Scientist: What surface of the target does this nanobody cover?

Colleague: The target is an antitoxin from Actinomycetes. The nanobody lies along a helix rich in leucine and alanine, reaching a neighbouring strand and several arginines. All structures and binding effects here are a model's informed guesses, not measurements.

Scientist: The target sequence is: MSDTLPITEARAKFGTLVRRASHSRERITITDHGQPAAILINPKELADLEDALALAQYRLRQASGTTATTANDDVRTMLGLERRP

The starting nanobody, our first parent sequence, is: QVQLVESGGGLVQAGGSLRLSCAASGNGYDILIMGWYRQTPGSQRELVATIVAVLNIFAGNTNYVDSVKGRFTISGDNAKNTVYLQMSSLKPEDTAVYYCNLHGMTLSSRELYAYWGQGTQVTVSS

Numbering is sequential along each chain, with no antibody scheme. I'll name nanobody residues to mutate and the target residues they touch.

The first candidate has Ile33 to Gly, Leu55 to Met and Leu112 to Tyr. Ile33 meets Leu53, Ala56, Gln57 and Leu60; Leu55 meets Arg27, Ile39 and Ile41; Leu112 meets the target's Leu55 and Leu81. Would binding be worse or better?

Colleague: Neither, by prediction, so the parent stays. The pose shifts: Gly33 only grazes Leu60, Met55 reaches Leu49, and Tyr112 meets the target's Leu55 and Ala56. Losses and gains may cancel.

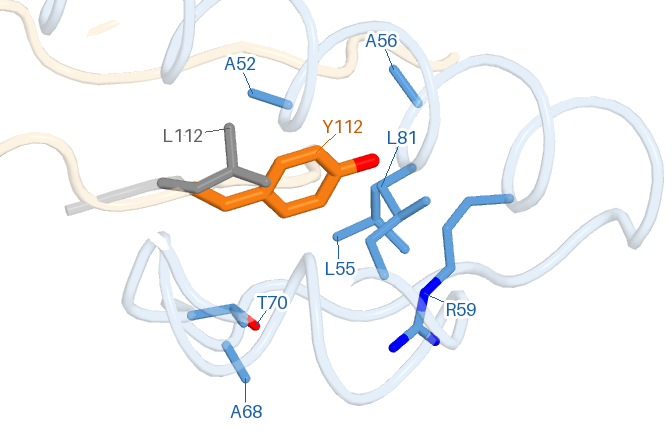
Leu112 to Tyr near target Leu55 and Ala56, with the old side chain gray, the new orange and target residues blue. Dashes in these pictures mark polar contacts in a single prediction; a bond that most other predictions lack is treated as absent in the text.

Scientist: Take Leu55 to Met, Ser109 to Asp and Arg110 to Tyr. Ser109 has no steady partner, and Arg110 sits near Arg25. Would swapping improve our hit?

Colleague: Yes, a predicted improvement, and this becomes the parent sequence. In a shifted pose, Met55 touches Ile39 and Ile41, Asp109 makes a backbone hydrogen bond with Arg83, and Tyr110 rests against Arg25, Glu45 and Asp48. Relieving repulsion between arginines may help, though the mutations share the credit.

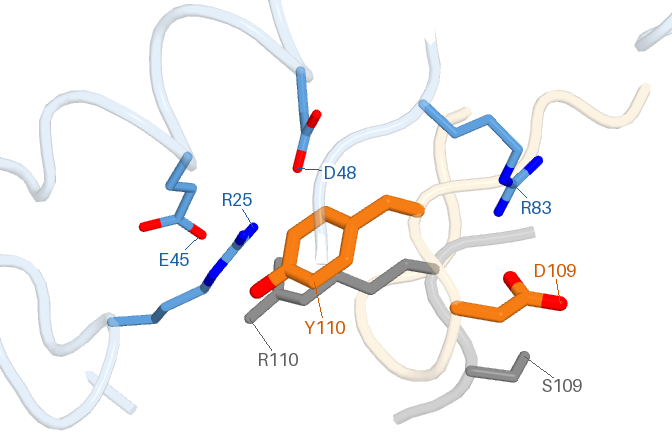
Arg110 to Tyr and Ser109 to Asp, with target Arg25, Glu45, Asp48 and Arg83.

Scientist: Is Tyr110 to Asp, at that Arg25, Glu45 and Asp48 patch, an improvement or a regression?

Colleague: A large predicted regression, with no reliable placement. Aspartate probably repels the target's acids, and it gives up the ring.

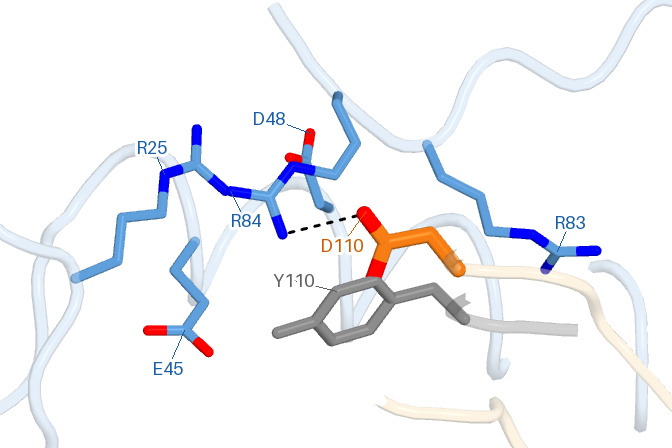
Tyr110 to Asp, with target Arg25, Glu45 and Asp48.

Scientist: Consider Val52 to Leu, Glu111 to Tyr and Leu112 to Asp. Val52 touches Leu53. Glu111 pairs with Arg76 and Arg83 and hydrogen-bonds to Asn72. Leu112 meets the target's Leu55, Ala56 and Asn72. Worse or better?

Colleague: Worse, the model says. The pose moves and Leu52 adds Met78, but Tyr111 has no steady partner and Asp112 touches only Arg59. Lost salt bridges and hydrophobic contact could both matter.

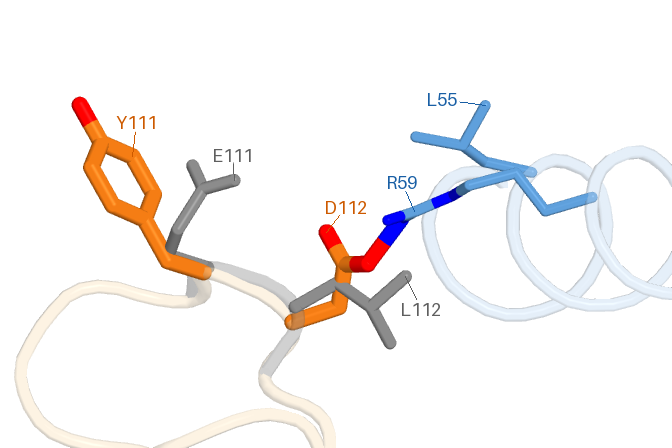
Leu112 to Asp and Glu111 to Tyr, with target Leu55 and Arg59, the old binder overlaid on the new pose.

Scientist: Met105 lies against Asp48, Leu49 and Ala52. Would Met105 to Arg, Tyr110 to Ser and Glu111 to Asp improve our hit?

Colleague: No, a major predicted setback, leaving no trustworthy pose. Charge beside Leu49, the missing ring or a shorter acid could each be responsible.

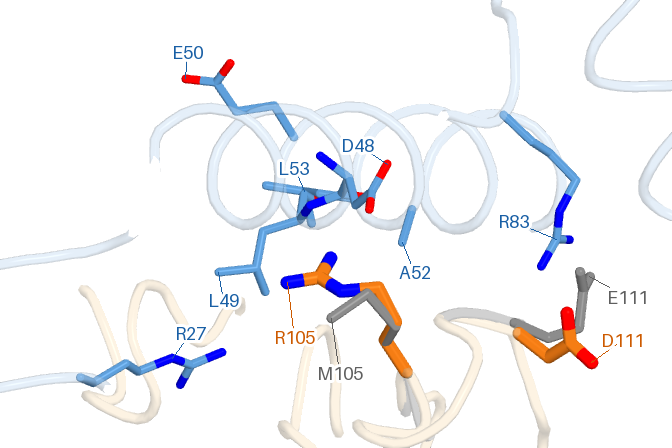
Met105 to Arg and Glu111 to Asp, overlaid on the earlier pose, with target Asp48, Leu49 and Arg83.

Scientist: Asp30 forms a salt bridge with Arg27 and touches Leu49. Are Asp30 to Tyr, Tyr110 to Trp and Glu111 to Asn together an improvement or a regression?

Colleague: A steep computed regression, and the docking becomes uncertain. Removing acids that pair with target arginines is plausibly costly; tryptophan's own effect can't be separated.

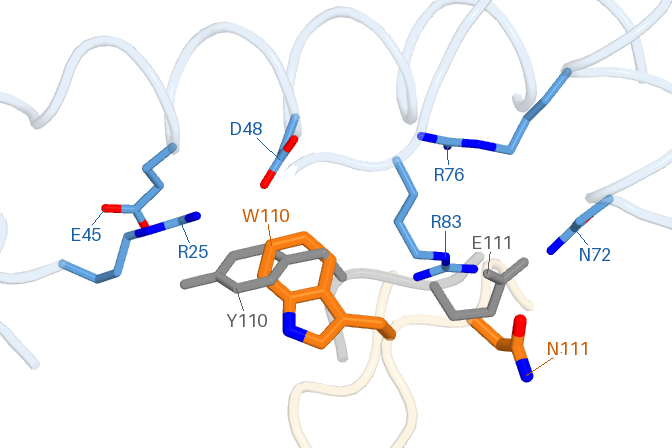
Tyr110 to Trp and Glu111 to Asn, with target Arg25, Glu45, Arg76 and Arg83.

Scientist: Tyr29 has no steady target contact. Would Tyr29 to Phe make binding worse or better?

Colleague: Neither, as modelled, so we keep the parent. Phe29 also lacks a partner, suggesting the hydroxyl matters little here.

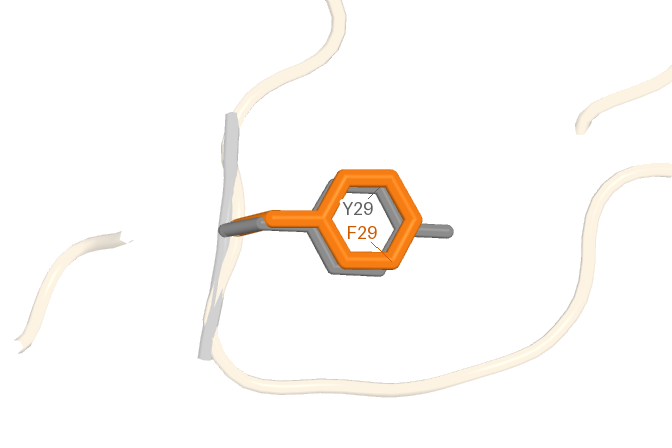
Tyr29 to Phe, with no target residue close enough to draw.

Scientist: Would Met105 to Leu, against Asp48, Leu49 and Ala52, improve our hit?

Colleague: No, a predicted setback. The pose shifts and Leu105 retains only Ala52. Methionine's longer, flexible chain probably follows the helix better.

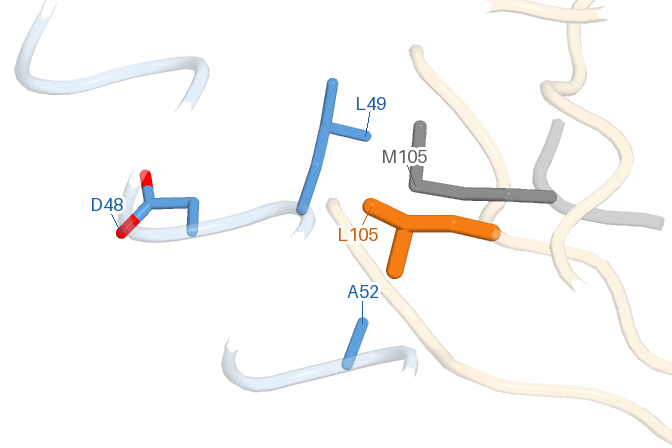
Met105 to Leu, with target Asp48, Leu49 and Ala52.

Scientist: In CDR2, Thr50 touches Leu60, Val52 touches Leu53, and Met55 touches Ile39 and Ile41. How about Thr50 to Ser, Val52 to Ser and Met55 to Arg: improvement or regression?

Colleague: A severe predicted regression, without a dependable pose. Each mutation offers a more polar group to a hydrophobic surface, which likely explains it.

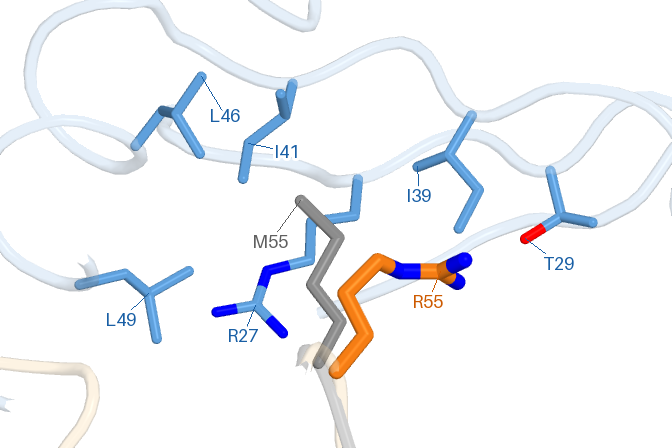
Met55 to Arg, overlaid on the earlier pose, with target Arg27, Ile39 and Ile41.

Scientist: Try Tyr110 to Gln, Glu111 to Asp and Leu112 to Ala, which face the Arg25 patch, the Arg76 region and the helix respectively. Worse or better?

Colleague: Far worse, by prediction; the model cannot settle on a placement. Shrinking this whole stretch of CDR3 may leave too little to grip with.

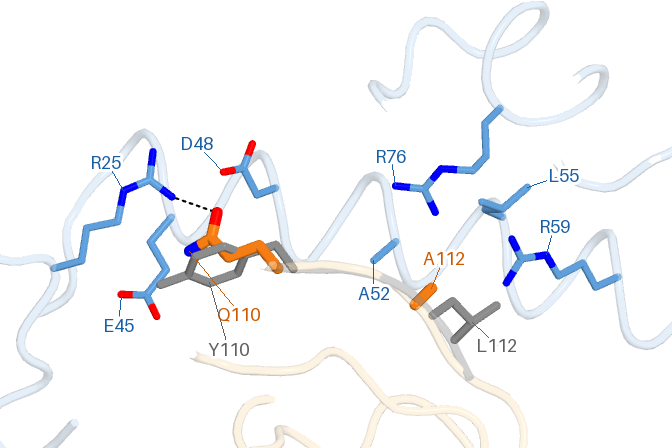
Tyr110 to Gln and Leu112 to Ala, with target Arg25, Glu45, Asp48 and Leu55.

Scientist: Would Tyr110 to Arg, restoring the original residue beside Arg25, Glu45 and Asp48, improve our hit?

Colleague: No, a computed setback. Arg110 gains a salt bridge with Asp48 but again sits near Arg25. The pose shifts, and the nanobody's Glu111 loses Asn72 and Arg83. This mixed-charge patch seems to suit neither charge.

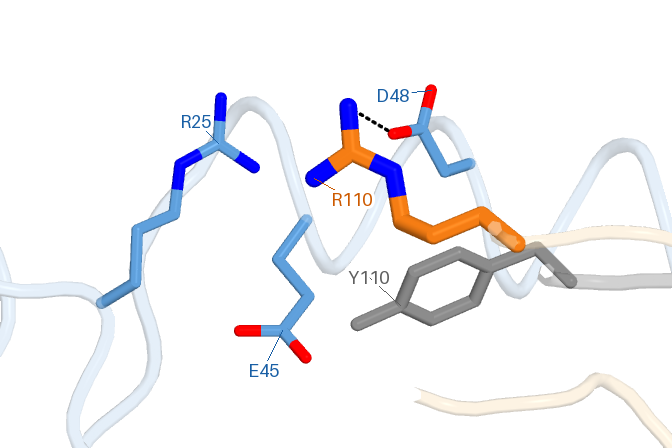
Tyr110 to Arg, with target Arg25, Glu45 and Asp48.

Scientist: Is Asp30 to Ser alone, beside Arg27 and Leu49, an improvement or a regression?

Colleague: A large predicted regression, with no convincing pose. Serine cannot form the salt bridge with Arg27, which looks like an anchor.

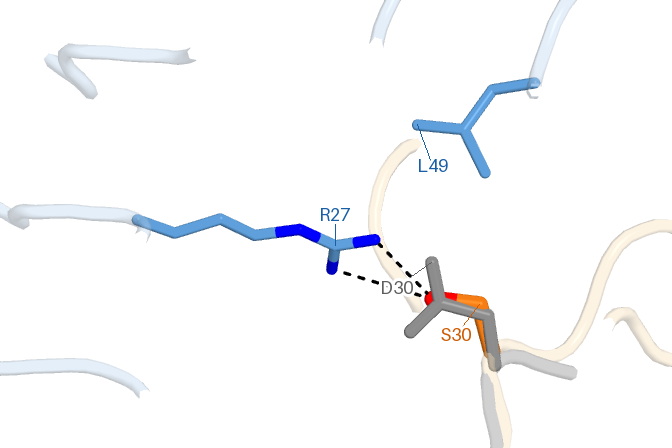
Asp30 to Ser, with target Arg27 and Leu49.

Scientist: Take Thr50 to Trp, Leu107 to Val and Tyr110 to Glu. Thr50 meets Leu60, Leu107 brushes Arg27 and Glu45, and Tyr110 covers its charged patch. Worse or better?

Colleague: Much worse, as modelled, and the placement is unreliable. Glutamate may fare as aspartate does at 110, though the other mutations could contribute.

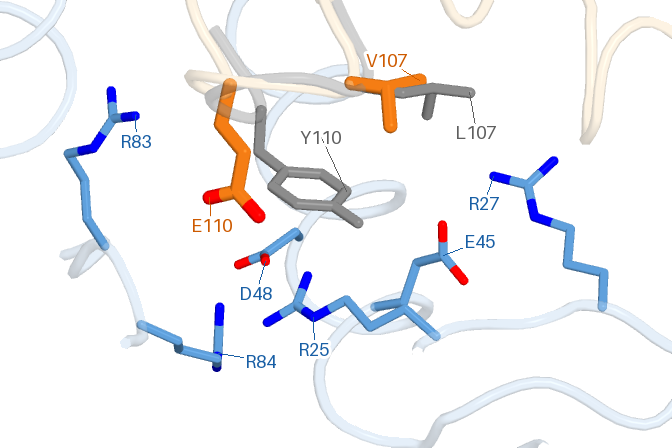
Tyr110 to Glu and Leu107 to Val, overlaid on the earlier pose, with target Arg25, Arg27, Glu45 and Asp48.

Scientist: Leu32 touches Ala52 and Leu53 on the helix, which Leu112 also meets. Would Leu32 to Phe, Tyr110 to Phe and Leu112 to Val improve our hit?

Colleague: No, a big predicted setback, with no credible docking. The new side chains are all hydrophobic, so shape or the lost hydroxyl may be at fault.

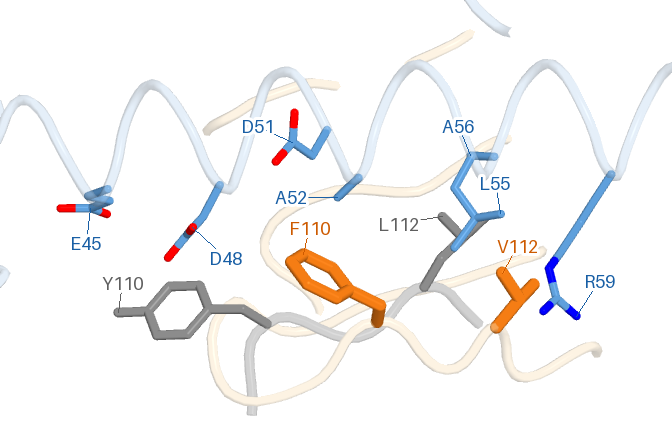
Leu112 to Val and Tyr110 to Phe, with target Asp48, Ala52, Leu55 and Ala56.

Scientist: And Tyr110 to Phe alone, at Arg25, Glu45 and Asp48: improvement or regression?

Colleague: A predicted regression. Phe110 leaves that patch and only skims Arg76 and Arg83, while the nanobody's Ile33 and Met105 lose helix contacts. Tyrosine's hydroxyl probably helps a ring sit among charges.

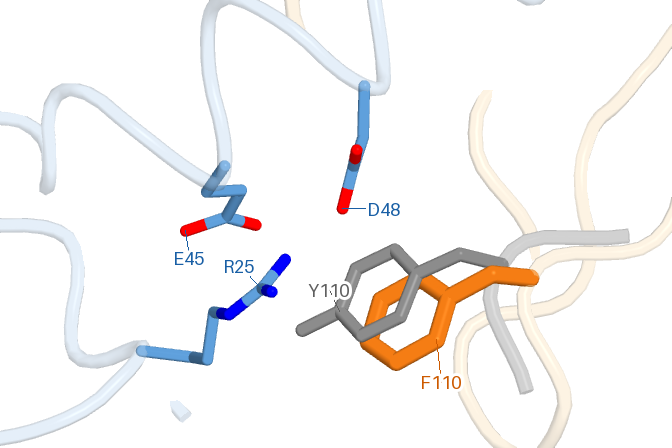
Tyr110 to Phe, with target Arg25, Glu45 and Asp48.

Scientist: Ile33 spans Leu53, Ala56, Gln57 and Leu60. Would Ile33 to Arg make binding worse or better?

Colleague: Far worse, the model predicts, and no pose is convincing. A long, charged side chain likely fits poorly on this mostly hydrophobic face.

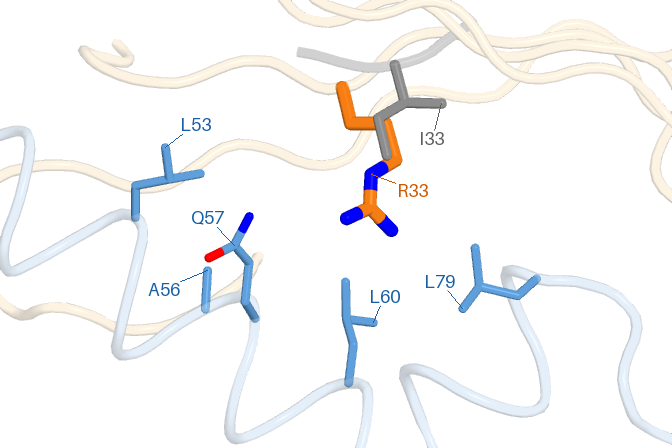
Ile33 to Arg, with target Leu53, Ala56, Gln57 and Leu60.

Scientist: Asp109 has that backbone hydrogen bond with Arg83. Would Asp109 to Tyr improve our hit?

Colleague: No, a computed setback. The bond disappears, Tyr109 just brushes Leu81 and Glu82, and the shifted nanobody loses helix contacts through Ile33 and Met105. A bulky ring may reposition the loop.

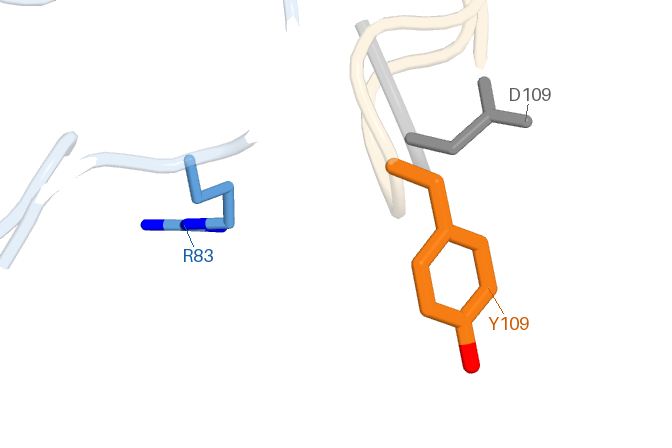
Asp109 to Tyr, with target Arg83.

Scientist: Ala114, in CDR3, has no steady partner. Is Ala114 to Ser an improvement or a regression?

Colleague: A large predicted improvement, making this the parent sequence. Ser114 has no steady partner either, so its own contacts don't explain the gain. The pose shifts: the nanobody's Ile31 takes over Ala52 and Leu53 from Leu32, its Val54 gains Leu49, and its Ile33 releases Leu53. Serine may alter the loop's shape.

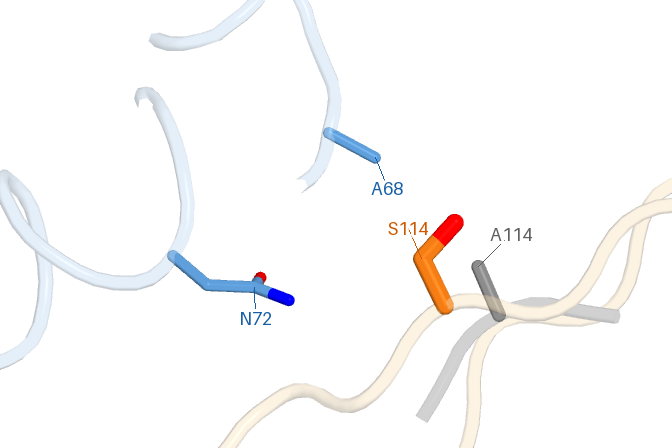
Ala114 to Ser, with target Ala68 and Asn72.

Scientist: Consider Ile33 to Thr, Thr106 to Pro and Ser114 to Ala. Ile33 now touches Ala56, Gln57 and Leu60; the others have no steady partners. Worse or better?

Colleague: Far worse, by prediction. Thr33 keeps only Leu60, while Pro106 and Ala114 make no steady contact. The nanobody's Ile31 and Val54 lose their new partners, and its Leu32 returns to the helix. That fits undoing the serine's effect, though the other mutations may contribute.

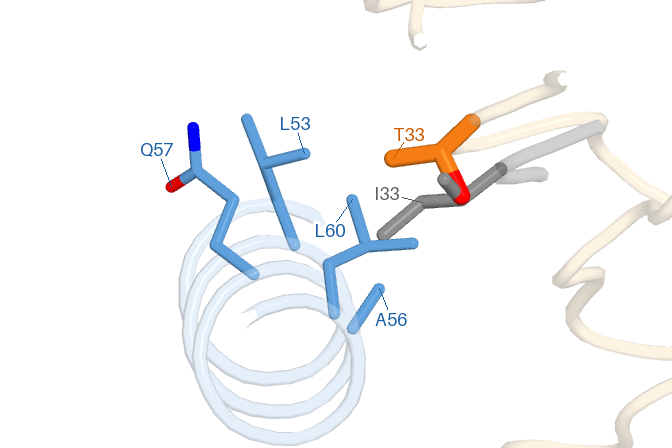
Ile33 to Thr, with target Leu53, Ala56, Gln57 and Leu60.

Scientist: Which design is best overall?

Colleague: The one carrying Leu55 to Met, Ser109 to Asp, Arg110 to Tyr and Ala114 to Ser. It is predicted to bind far better than the start, with moderate confidence in its interface. Its sequence is: QVQLVESGGGLVQAGGSLRLSCAASGNGYDILIMGWYRQTPGSQRELVATIVAVMNIFAGNTNYVDSVKGRFTISGDNAKNTVYLQMSSLKPEDTAVYYCNLHGMTLSDYELYSYWGQGTQVTVSS

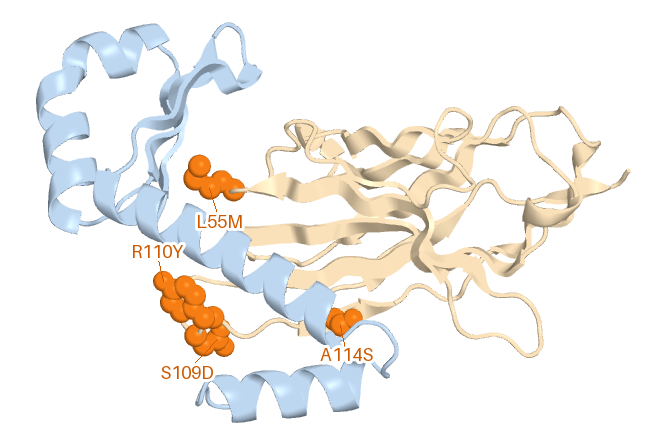
The whole final complex, target pale blue and binder pale orange, with side chains that differ from the start as orange spheres.

Scientist: So what does this target want from a binder?

Colleague: The predictions favor hydrophobic cover along the target's helix from Leu49 to Leu60, supplied by the nanobody's Ile31, Ile33, Val52, Val54, Met105, Leu107 and Leu112, with Met55 reaching the target's Arg27, Ile41 and Leu49. They favor an acid at nanobody position 30, paired with the target's Arg27, and flexible methionine over leucine at 105.

At 110 they favor tyrosine over phenylalanine, arginine or aspartate, although those comparisons precede the final pose, where it meets the target's Ala52 and Leu55 and makes a backbone hydrogen bond with Arg59. They also favor aspartate over tyrosine at 109 and serine over alanine at 114, apparently through indirect effects. What they disfavor is losing the acid at 30, putting a charge at 110, or pressing charged side chains against the helix's hydrophobic face, as with arginine at 33.